Interviewer: The target is a bacterial histidine kinase, with the sequence: MQKLKARDIMTRPVVSARENASARDVAMQLLCGLYSGMPVTNQKGEVTGVITEHDLLKAVKGGKELVRVTAGDIMTRDVITVSADTPIDKVAEILMDKNIIRVPVTQDGKLTGVVSRCDILRSYMEPEFITHL

The starting minibinder is: GRAELVARFERDAERIAREYGLEDDDFSLTLTEEPLNDDRLFTQEITVGGGSWVENFPYETEDEAEEALAALLAEALRVFRIAALAFALRRQ

Predicted starting complex, target first:
Amino acid sequence: MQKLKARDIMTRPVVSARENASARDVAMQLLCGLYSGMPVTNQKGEVTGVITEHDLLKAVKGGKELVRVTAGDIMTRDVITVSADTPIDKVAEILMDKNIIRVPVTQDGKLTGVVSRCDILRSYMEPEFITHL
Amino acid sequence: GRAELVARFERDAERIAREYGLEDDDFSLTLTEEPLNDDRLFTQEITVGGGSWVENFPYETEDEAEEALAALLAEALRVFRIAALAFALRRQ
């Protein structure tokens, strides 16, 4: 079996918000789309941050009206990403060591996917299981 | 093929736009395909009101292209529906 990389198991397509998306609209996407967060990208498609339910709650507790602020205003800028070529064992280590649920995947500076703990677990269940079902 | 997938997406998106009262100037949907080193990348940009959403699906071979596009457009429809709902609620 060849060694698997982030590109082999990542969730595609990946959805991101542009920095100018209103925080209210991001909240709608998270709540209705069943996401706890999503990447934020610039016009070049580069990841510039992550916006989460926590970021939204923090903004509200701080007195901000979500309709009046953007993803770029409240997002977490210190984001951890992995390359599409990163081995899955290393991706799993990052998810566990940093205690994060998912990590954006990049290729040539552009957002191309996301790897979650579920993606890692699914990869250990092997395509062989799918074939026998 | 590809053209059929895009046509279906456009019809479904138009239906959603009518459902939520979006006029042509309220939104835009732009599908592009570009090289990504040895791969290709489908990108669907969705703009509703002043905000934009981007979906990306990288694929390696032409055999994968139709499946990648189908998955991209299905997710794009879901994102667009939520964005359209959010826009409609803001106008009330």

Designer: All structures and binding effects here are computed predictions, not laboratory measurements.

Interviewer: What is your verdict on the binder mutations Arg78→Tyr + Ala86→Trp?

Designer: Unfavourable; predicted binding drops sharply. In the binder's second helix, Arg78 hydrogen-bonds to target Tyr35, while Ala86 lies against target Met28 and bonds through its backbone to target Arg24. The variant cannot be placed reliably, so crowding by the new rings is only a guess.

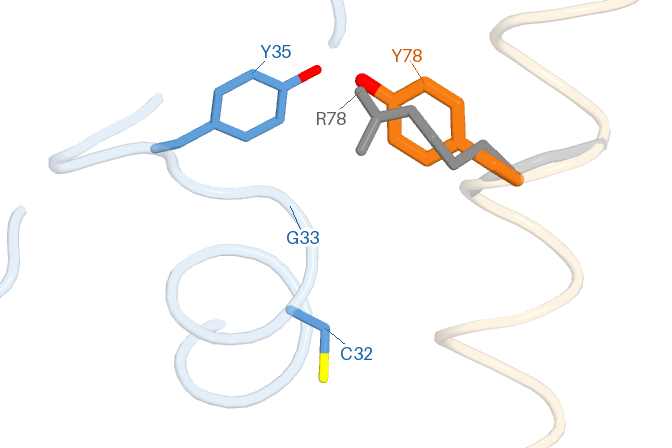
Arg78→Tyr overlaid on the earlier pose near target Cys32, Gly33 and Tyr35, with the old side chain gray, the new one orange and target residues blue. In every panel, a dashed line is a polar contact in that particular model; some don't hold up in repeat predictions, and the text doesn't count them.

Interviewer: Would Trp53→Lys disrupt binding?

Designer: Yes, modelled binding is severely disrupted. Trp53, on the binder's third strand, nestles among target Ala17, Ala21, Asp25, Val26, Gln29 and Met38. No dependable complex emerges with lysine, probably because a flexible, charged chain suits this largely nonpolar pocket poorly.

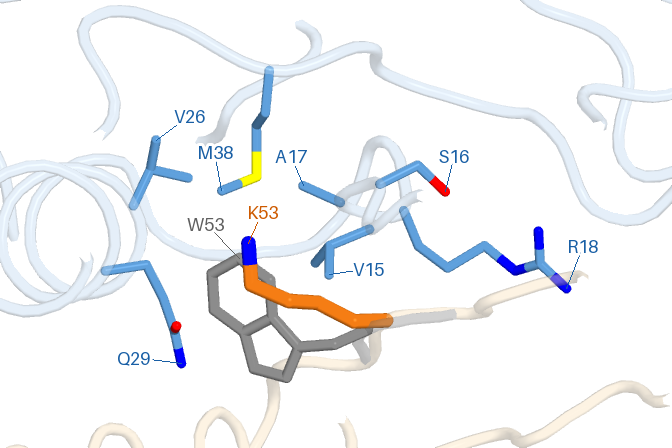
Trp53→Lys overlaid on the earlier pose near target Ala17, Val26, Gln29 and Met38.

Interviewer: How does Glu45→Asp + Ser52→Met + Leu85→Val affect the bound state?

Designer: It is predicted to be greatly destabilised. Ser52 pairs backbone to backbone with target Arg18, whereas Met52 meets target Ala17, Gln29 and Met38 in a shifted pose, perhaps competing for Trp53's pocket. The shorter Asp45 and Val85 draw back from target Arg18 and Met28 respectively, so blame may be shared.

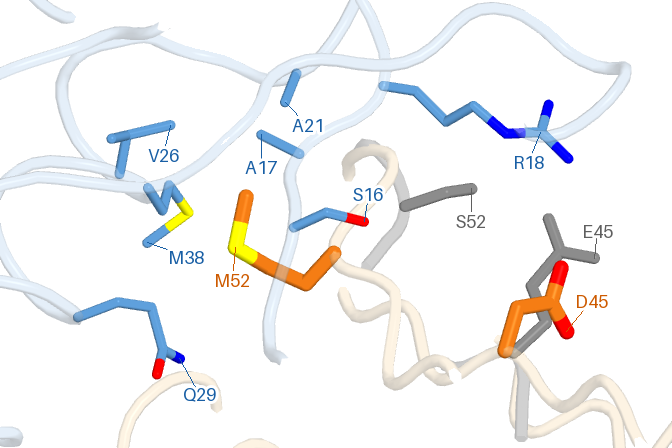
Ser52→Met and Glu45→Asp with target Ala17, Arg18, Gln29 and Met38.

Interviewer: Evaluate Val79→Tyr + Ile82→Lys: better binder, worse, or equivalent?

Designer: A far worse binder, by prediction. Tyr79 still reaches target Val15, but Lys82 lacks isoleucine's contact with target Met28, and the helix loses its hydrogen bonds to target Tyr35. This helix face may need compact, nonpolar side chains to sit properly.

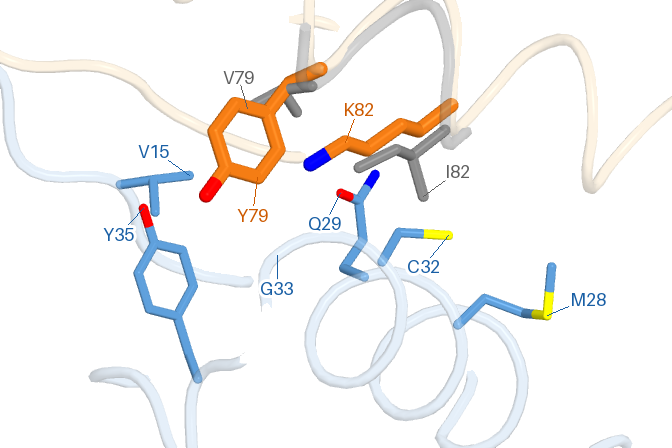
Val79→Tyr and Ile82→Lys with target Val15, Met28, Gln29 and Cys32.

Interviewer: Does Asn37→Ser gain or lose affinity against the baseline?

Designer: It gains predicted affinity and becomes the baseline. In this binder loop, serine keeps asparagine's backbone and side-chain hydrogen bonds to target Asp108 without pressing against it. The smaller side chain plausibly makes the same bonds with less crowding.

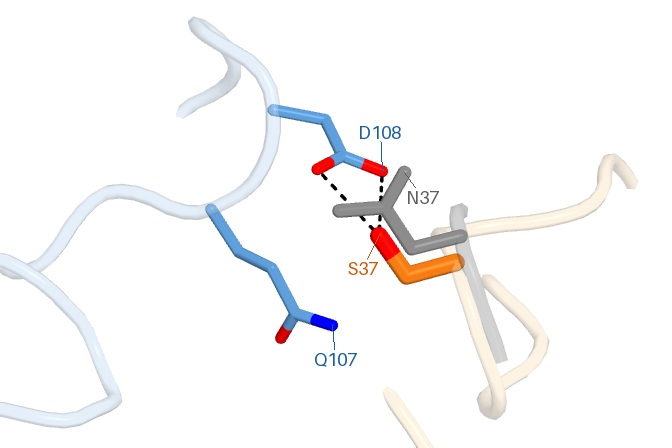
Asn37→Ser beside target Gln107 and Asp108.

Interviewer: Tighter or looser after Leu36→Lys + Val54→Trp + Glu75→Phe?

Designer: Much looser in the model. Lys36 gives up leucine's hold on target Gln107 and Asp108, and neighbouring Ser37 loses its hydrogen bonds. Trp54 reaches out to target Gln43 and Gly45, while Phe75 touches target Tyr35 without glutamate's hydrogen bond. The added surface apparently cannot make up for those losses.

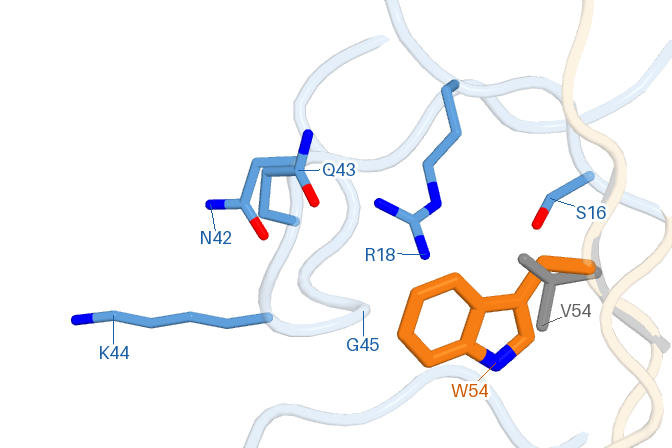
Val54→Trp with target Ser16, Arg18, Gln43 and Gly45.

Interviewer: Your verdict on Asp39→Ala + Ser52→Thr?

Designer: Favourable; computed binding goes up, and both mutations carry forward. Ala39 surrenders a salt bridge to target Arg7 and a hydrogen bond to target Gln107, but binder Asp38 takes them over. Thr52 stays paired with target Arg18, and its branching may steady the strand. Neither mutation can be credited alone.

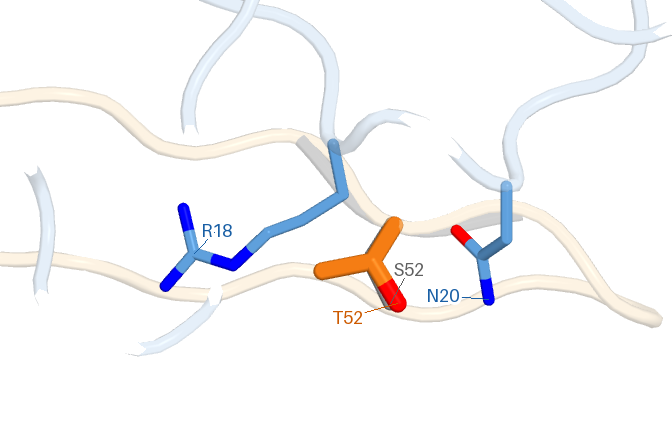
Ser52→Thr beside target Arg18 and Asn20.

Interviewer: Would Ala71→Ile disrupt binding?

Designer: No, predicted binding looks undisturbed, and the baseline stays. Either side chain only grazes target Pro13, suggesting that this helix position is peripheral.

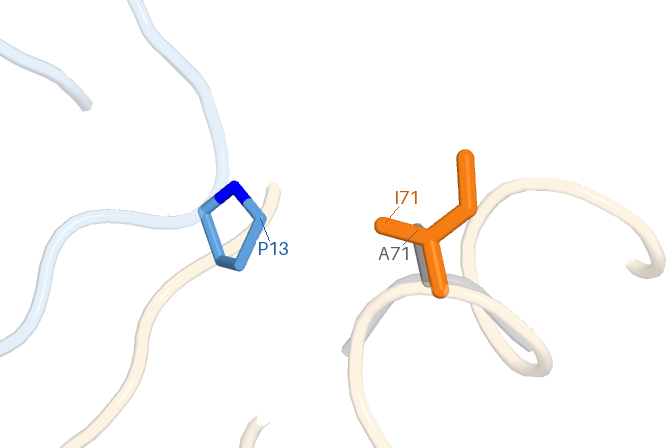
Ala71→Ile near target Pro13.

Interviewer: What does Ser37→Asp + Val54→Ala + Asn56→Gln do to the bound state?

Designer: The modelled complex is strongly destabilised. Asp37 replaces the hydrogen bonds to target Asp108 with a probably repulsive negative charge. Ala54 no longer reaches target Arg18, and Gln56 touches target Leu111 without asparagine's hydrogen bond to its backbone. Both strand positions keep their backbone pairing, which alone seems insufficient.

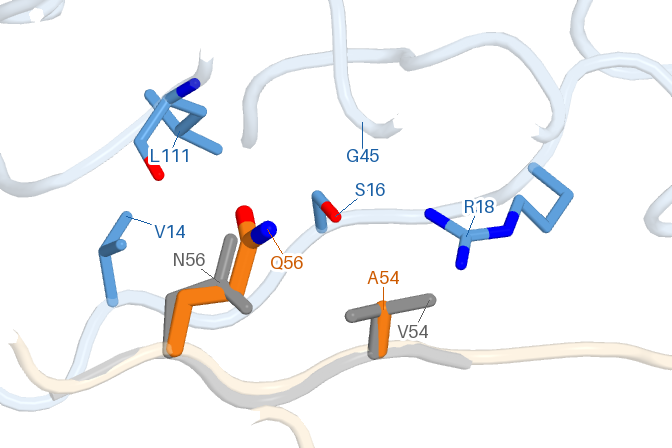
Asn56→Gln and Val54→Ala with target Val14, Ser16, Arg18 and Leu111.

Interviewer: Is Trp53→Ala + Phe57→Tyr + Ala86→Gln better, worse, or equivalent?

Designer: A worse binder, as computed. Ala53 vacates the pocket around target Val26 and Met38, a likely cost. Tyr57 preserves the contacts with target Arg12 and Pro13, while Gln86 loses the backbone hydrogen bond to target Arg24, which may also matter.

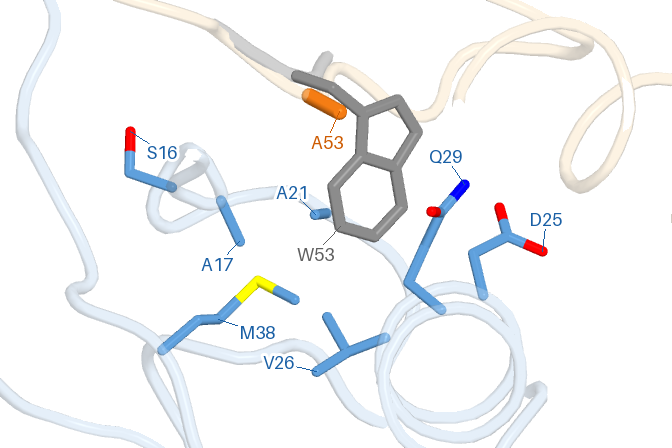
Trp53→Ala with target Ala17, Val26, Gln29 and Met38.

Interviewer: Does Thr52→Phe + Trp53→Tyr + Glu55→Val gain or lose affinity?

Designer: It gains predicted affinity, and all three join the baseline. Phe52 keeps the strand pairing and extends over target Asn20 and Ala21. Tyr53 fills less of the pocket but hydrogen-bonds to the backbone of target Asp25 and Val26. Val55 settles on target Pro13 and Val15, a nonpolar stretch that glutamate hardly engages. Any of these could contribute.

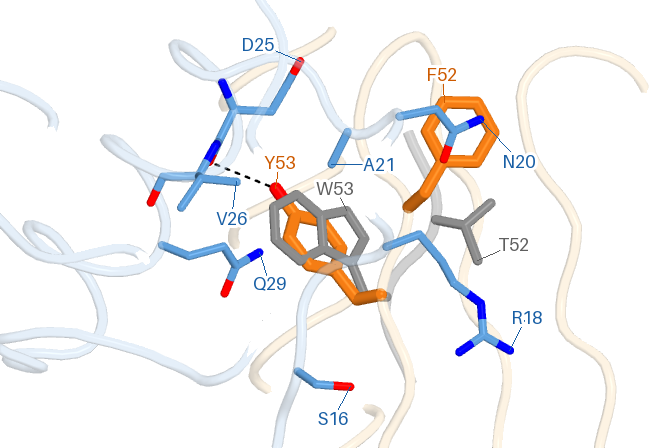
Trp53→Tyr and Thr52→Phe with target Arg18, Asn20, Ala21, Asp25 and Val26.

Interviewer: Tighter or looser with Ala39→Val + Phe52→His?

Designer: Neither, really, in the prediction, so the baseline holds. His52 covers target Arg18, Asn20 and Ala21 as phenylalanine does, and Val39 merely brushes target Arg7 and Gln107. Either flat ring seems adequate at position 52.

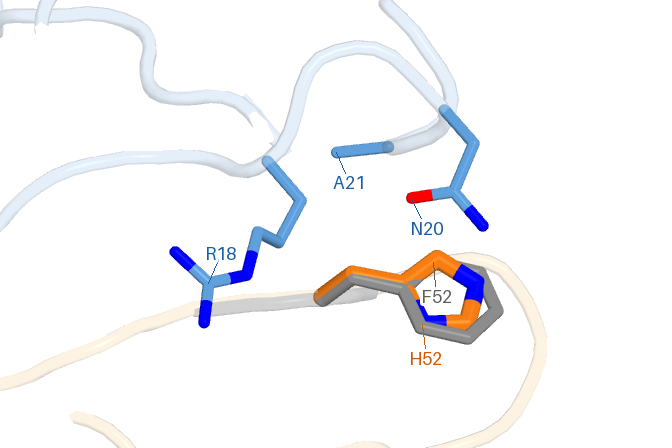
Phe52→His with target Arg18, Asn20 and Ala21.

Interviewer: What verdict would you give Val55→Trp + Ala86→Val?

Designer: Unfavourable; expected binding goes down. Trp55 keeps target Val15 but loses target Pro13, and binder Glu75 lets go of target Val15 and Tyr35, possibly displaced by the large ring. Val86 also lacks alanine's backbone bond to target Arg24, leaving the cause ambiguous.

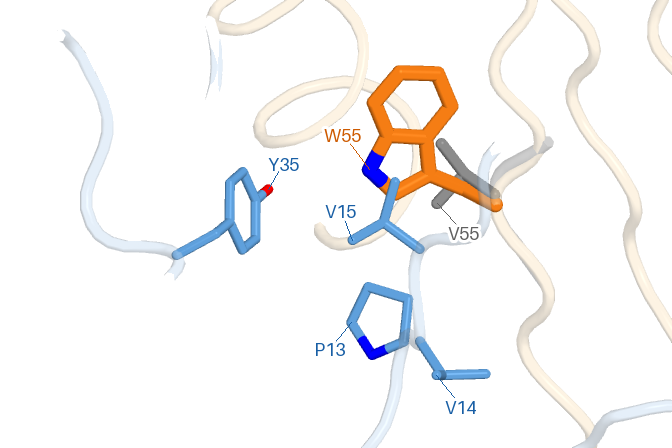
Val55→Trp with target Pro13, Val15 and Tyr35.

Interviewer: Would Ala83→Leu disrupt binding?

Designer: Yes, predicted binding weakens. Ala83 only skims target Gln29, whereas leucine leans on target Asp25. Binder Tyr53 gains nonpolar contacts but loses its hydrogen bond to that aspartate's backbone, and binder Gly50 unpairs from target Ser22. Extra bulk on the helix appears to disturb the neighbouring strand.

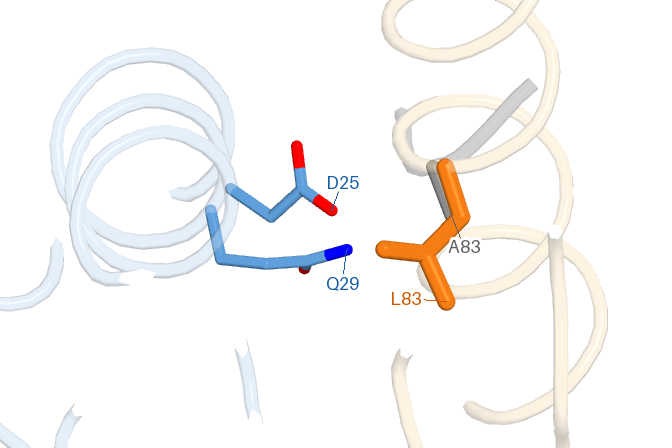
Ala83→Leu beside target Asp25 and Gln29.

Interviewer: How would you characterise the bound state after Arg78→Ser?

Designer: Its computed stability is essentially unaltered, and the baseline keeps arginine. Serine abandons the hydrogen bonds to target Gly33 and Tyr35, so they probably add little, perhaps because water can replace them.

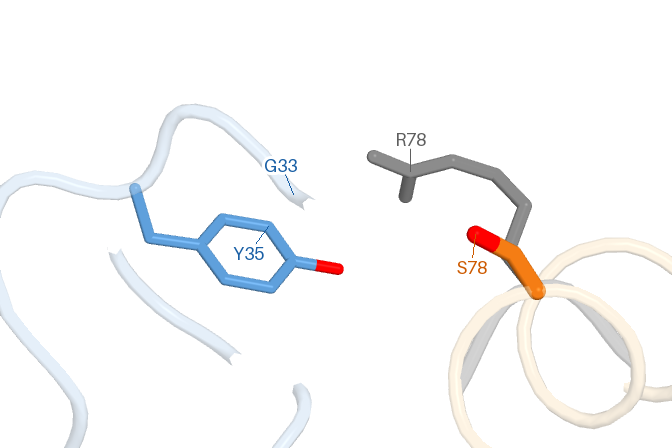
Arg78→Ser near target Gly33 and Tyr35.

Interviewer: Evaluate Val55→Tyr + Ala86→Val: better, worse, or equivalent?

Designer: Predicted to bind worse. Tyr55 adds contact with target Val14 and hydrogen-bonds to target Tyr35, but binder Glu75 loses its own bond there, and both it and binder Val79 leave target Val15. Val86 again misses target Arg24. A ring at 55 may crowd the helix, though the accompanying valine could be responsible.

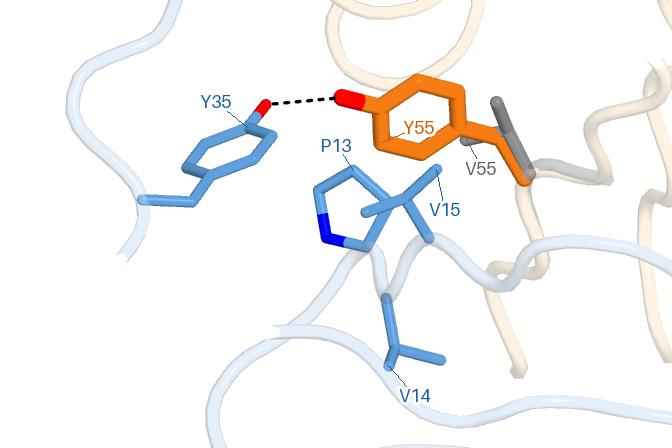
Val55→Tyr with target Pro13, Val14, Val15 and Tyr35.

Interviewer: Does Leu36→Tyr + Ile82→Leu + Ala86→Gln gain or lose affinity?

Designer: It loses modelled affinity. Tyr36 trades target Lys110 for target Thr112, and binder Ser37 loses its side-chain bond to target Asp108. Binder Leu82 and Leu85 slip off target Met28, while Gln86 forfeits the bond to target Arg24. Either region could explain the decline.

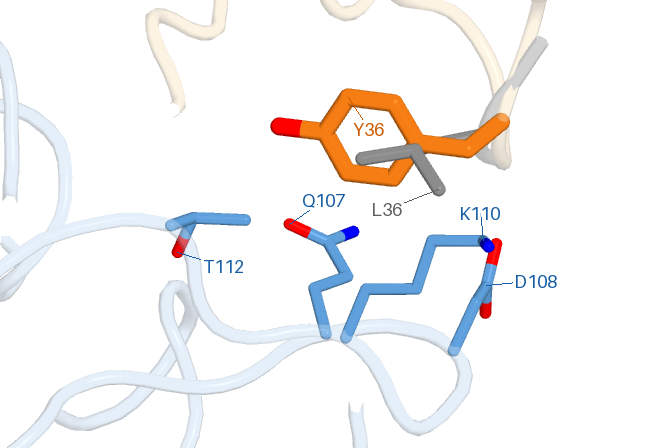
Leu36→Tyr with target Gln107, Asp108, Lys110 and Thr112.

Interviewer: Tighter or looser after Phe52→Ser + Tyr53→Phe + Phe57→Thr?

Designer: Neither, by prediction, and the baseline stands. Ser52 stays paired with target Arg18 but covers less surface, and Thr57 keeps target Pro13 while losing target Arg12. Phe53 exchanges tyrosine's hydrogen bonds for contact with target Ala21, Val26 and Met38, which may offset the losses.

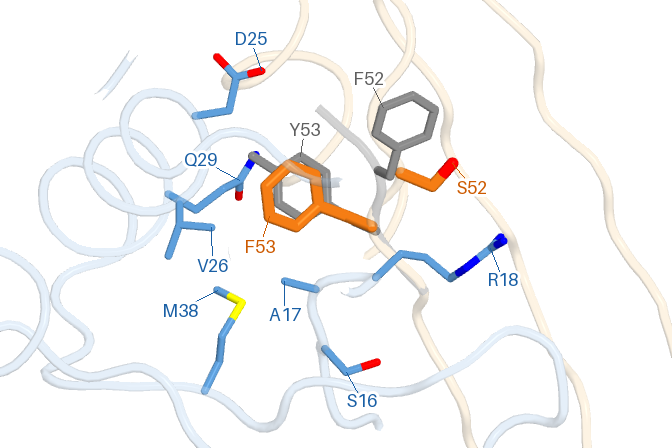
Tyr53→Phe and Phe52→Ser with target Arg18, Asp25, Val26 and Met38.

Interviewer: Which design is best overall?

Designer: The one carrying Asn37→Ser + Asp39→Ala + Ser52→Phe + Trp53→Tyr + Glu55→Val. It is predicted to bind far better than the start, with a confidently modelled interface.

Its sequence is: GRAELVARFERDAERIAREYGLEDDDFSLTLTEEPLSDARLFTQEITVGGGFYVVNFPYETEDEAEEALAALLAEALRVFRIAALAFALRRQ

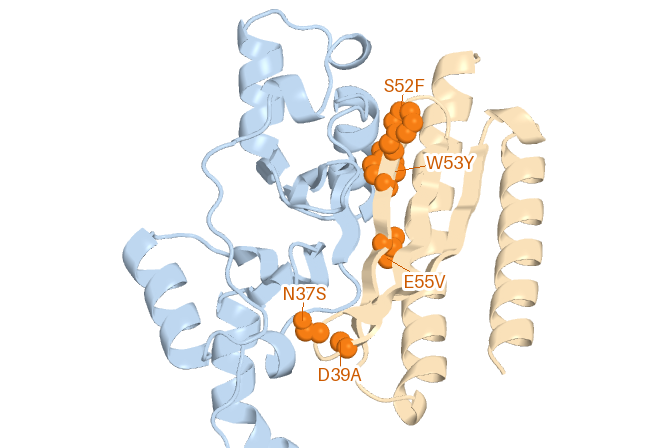
The whole final complex, with the target pale blue, the binder pale orange and side chains that differ from the start as orange spheres.

Interviewer: What does this target want from a binder?

Designer: The predictions favour a strand whose positions 52, 54 and 56 pair with the backbone of target Arg18, Ser16 and Val14. Position 53 wants an aromatic ring for the pocket by target Ala17, Val26 and Gln29. Position 52 accepts small polar residues or rings, while the best design has valines at 54 and 55 and asparagine at 56.

On the helix, they favour Val79 against target Val15, Ile82 and Leu85 against target Met28, and alanines at 83 and 86; positions 71 and 78 look more forgiving. Beside target Asp108, they favour Leu36 and a small, neutral hydrogen-bonding residue at 37.

The clearest things to avoid are lysine at 53 and leucine at 83. Methionine at 52, aspartate at 37, lysine at 36 or 82, large rings at 55 and bulk at 86 also accompany weaker predicted binding, though each appears only alongside other mutations.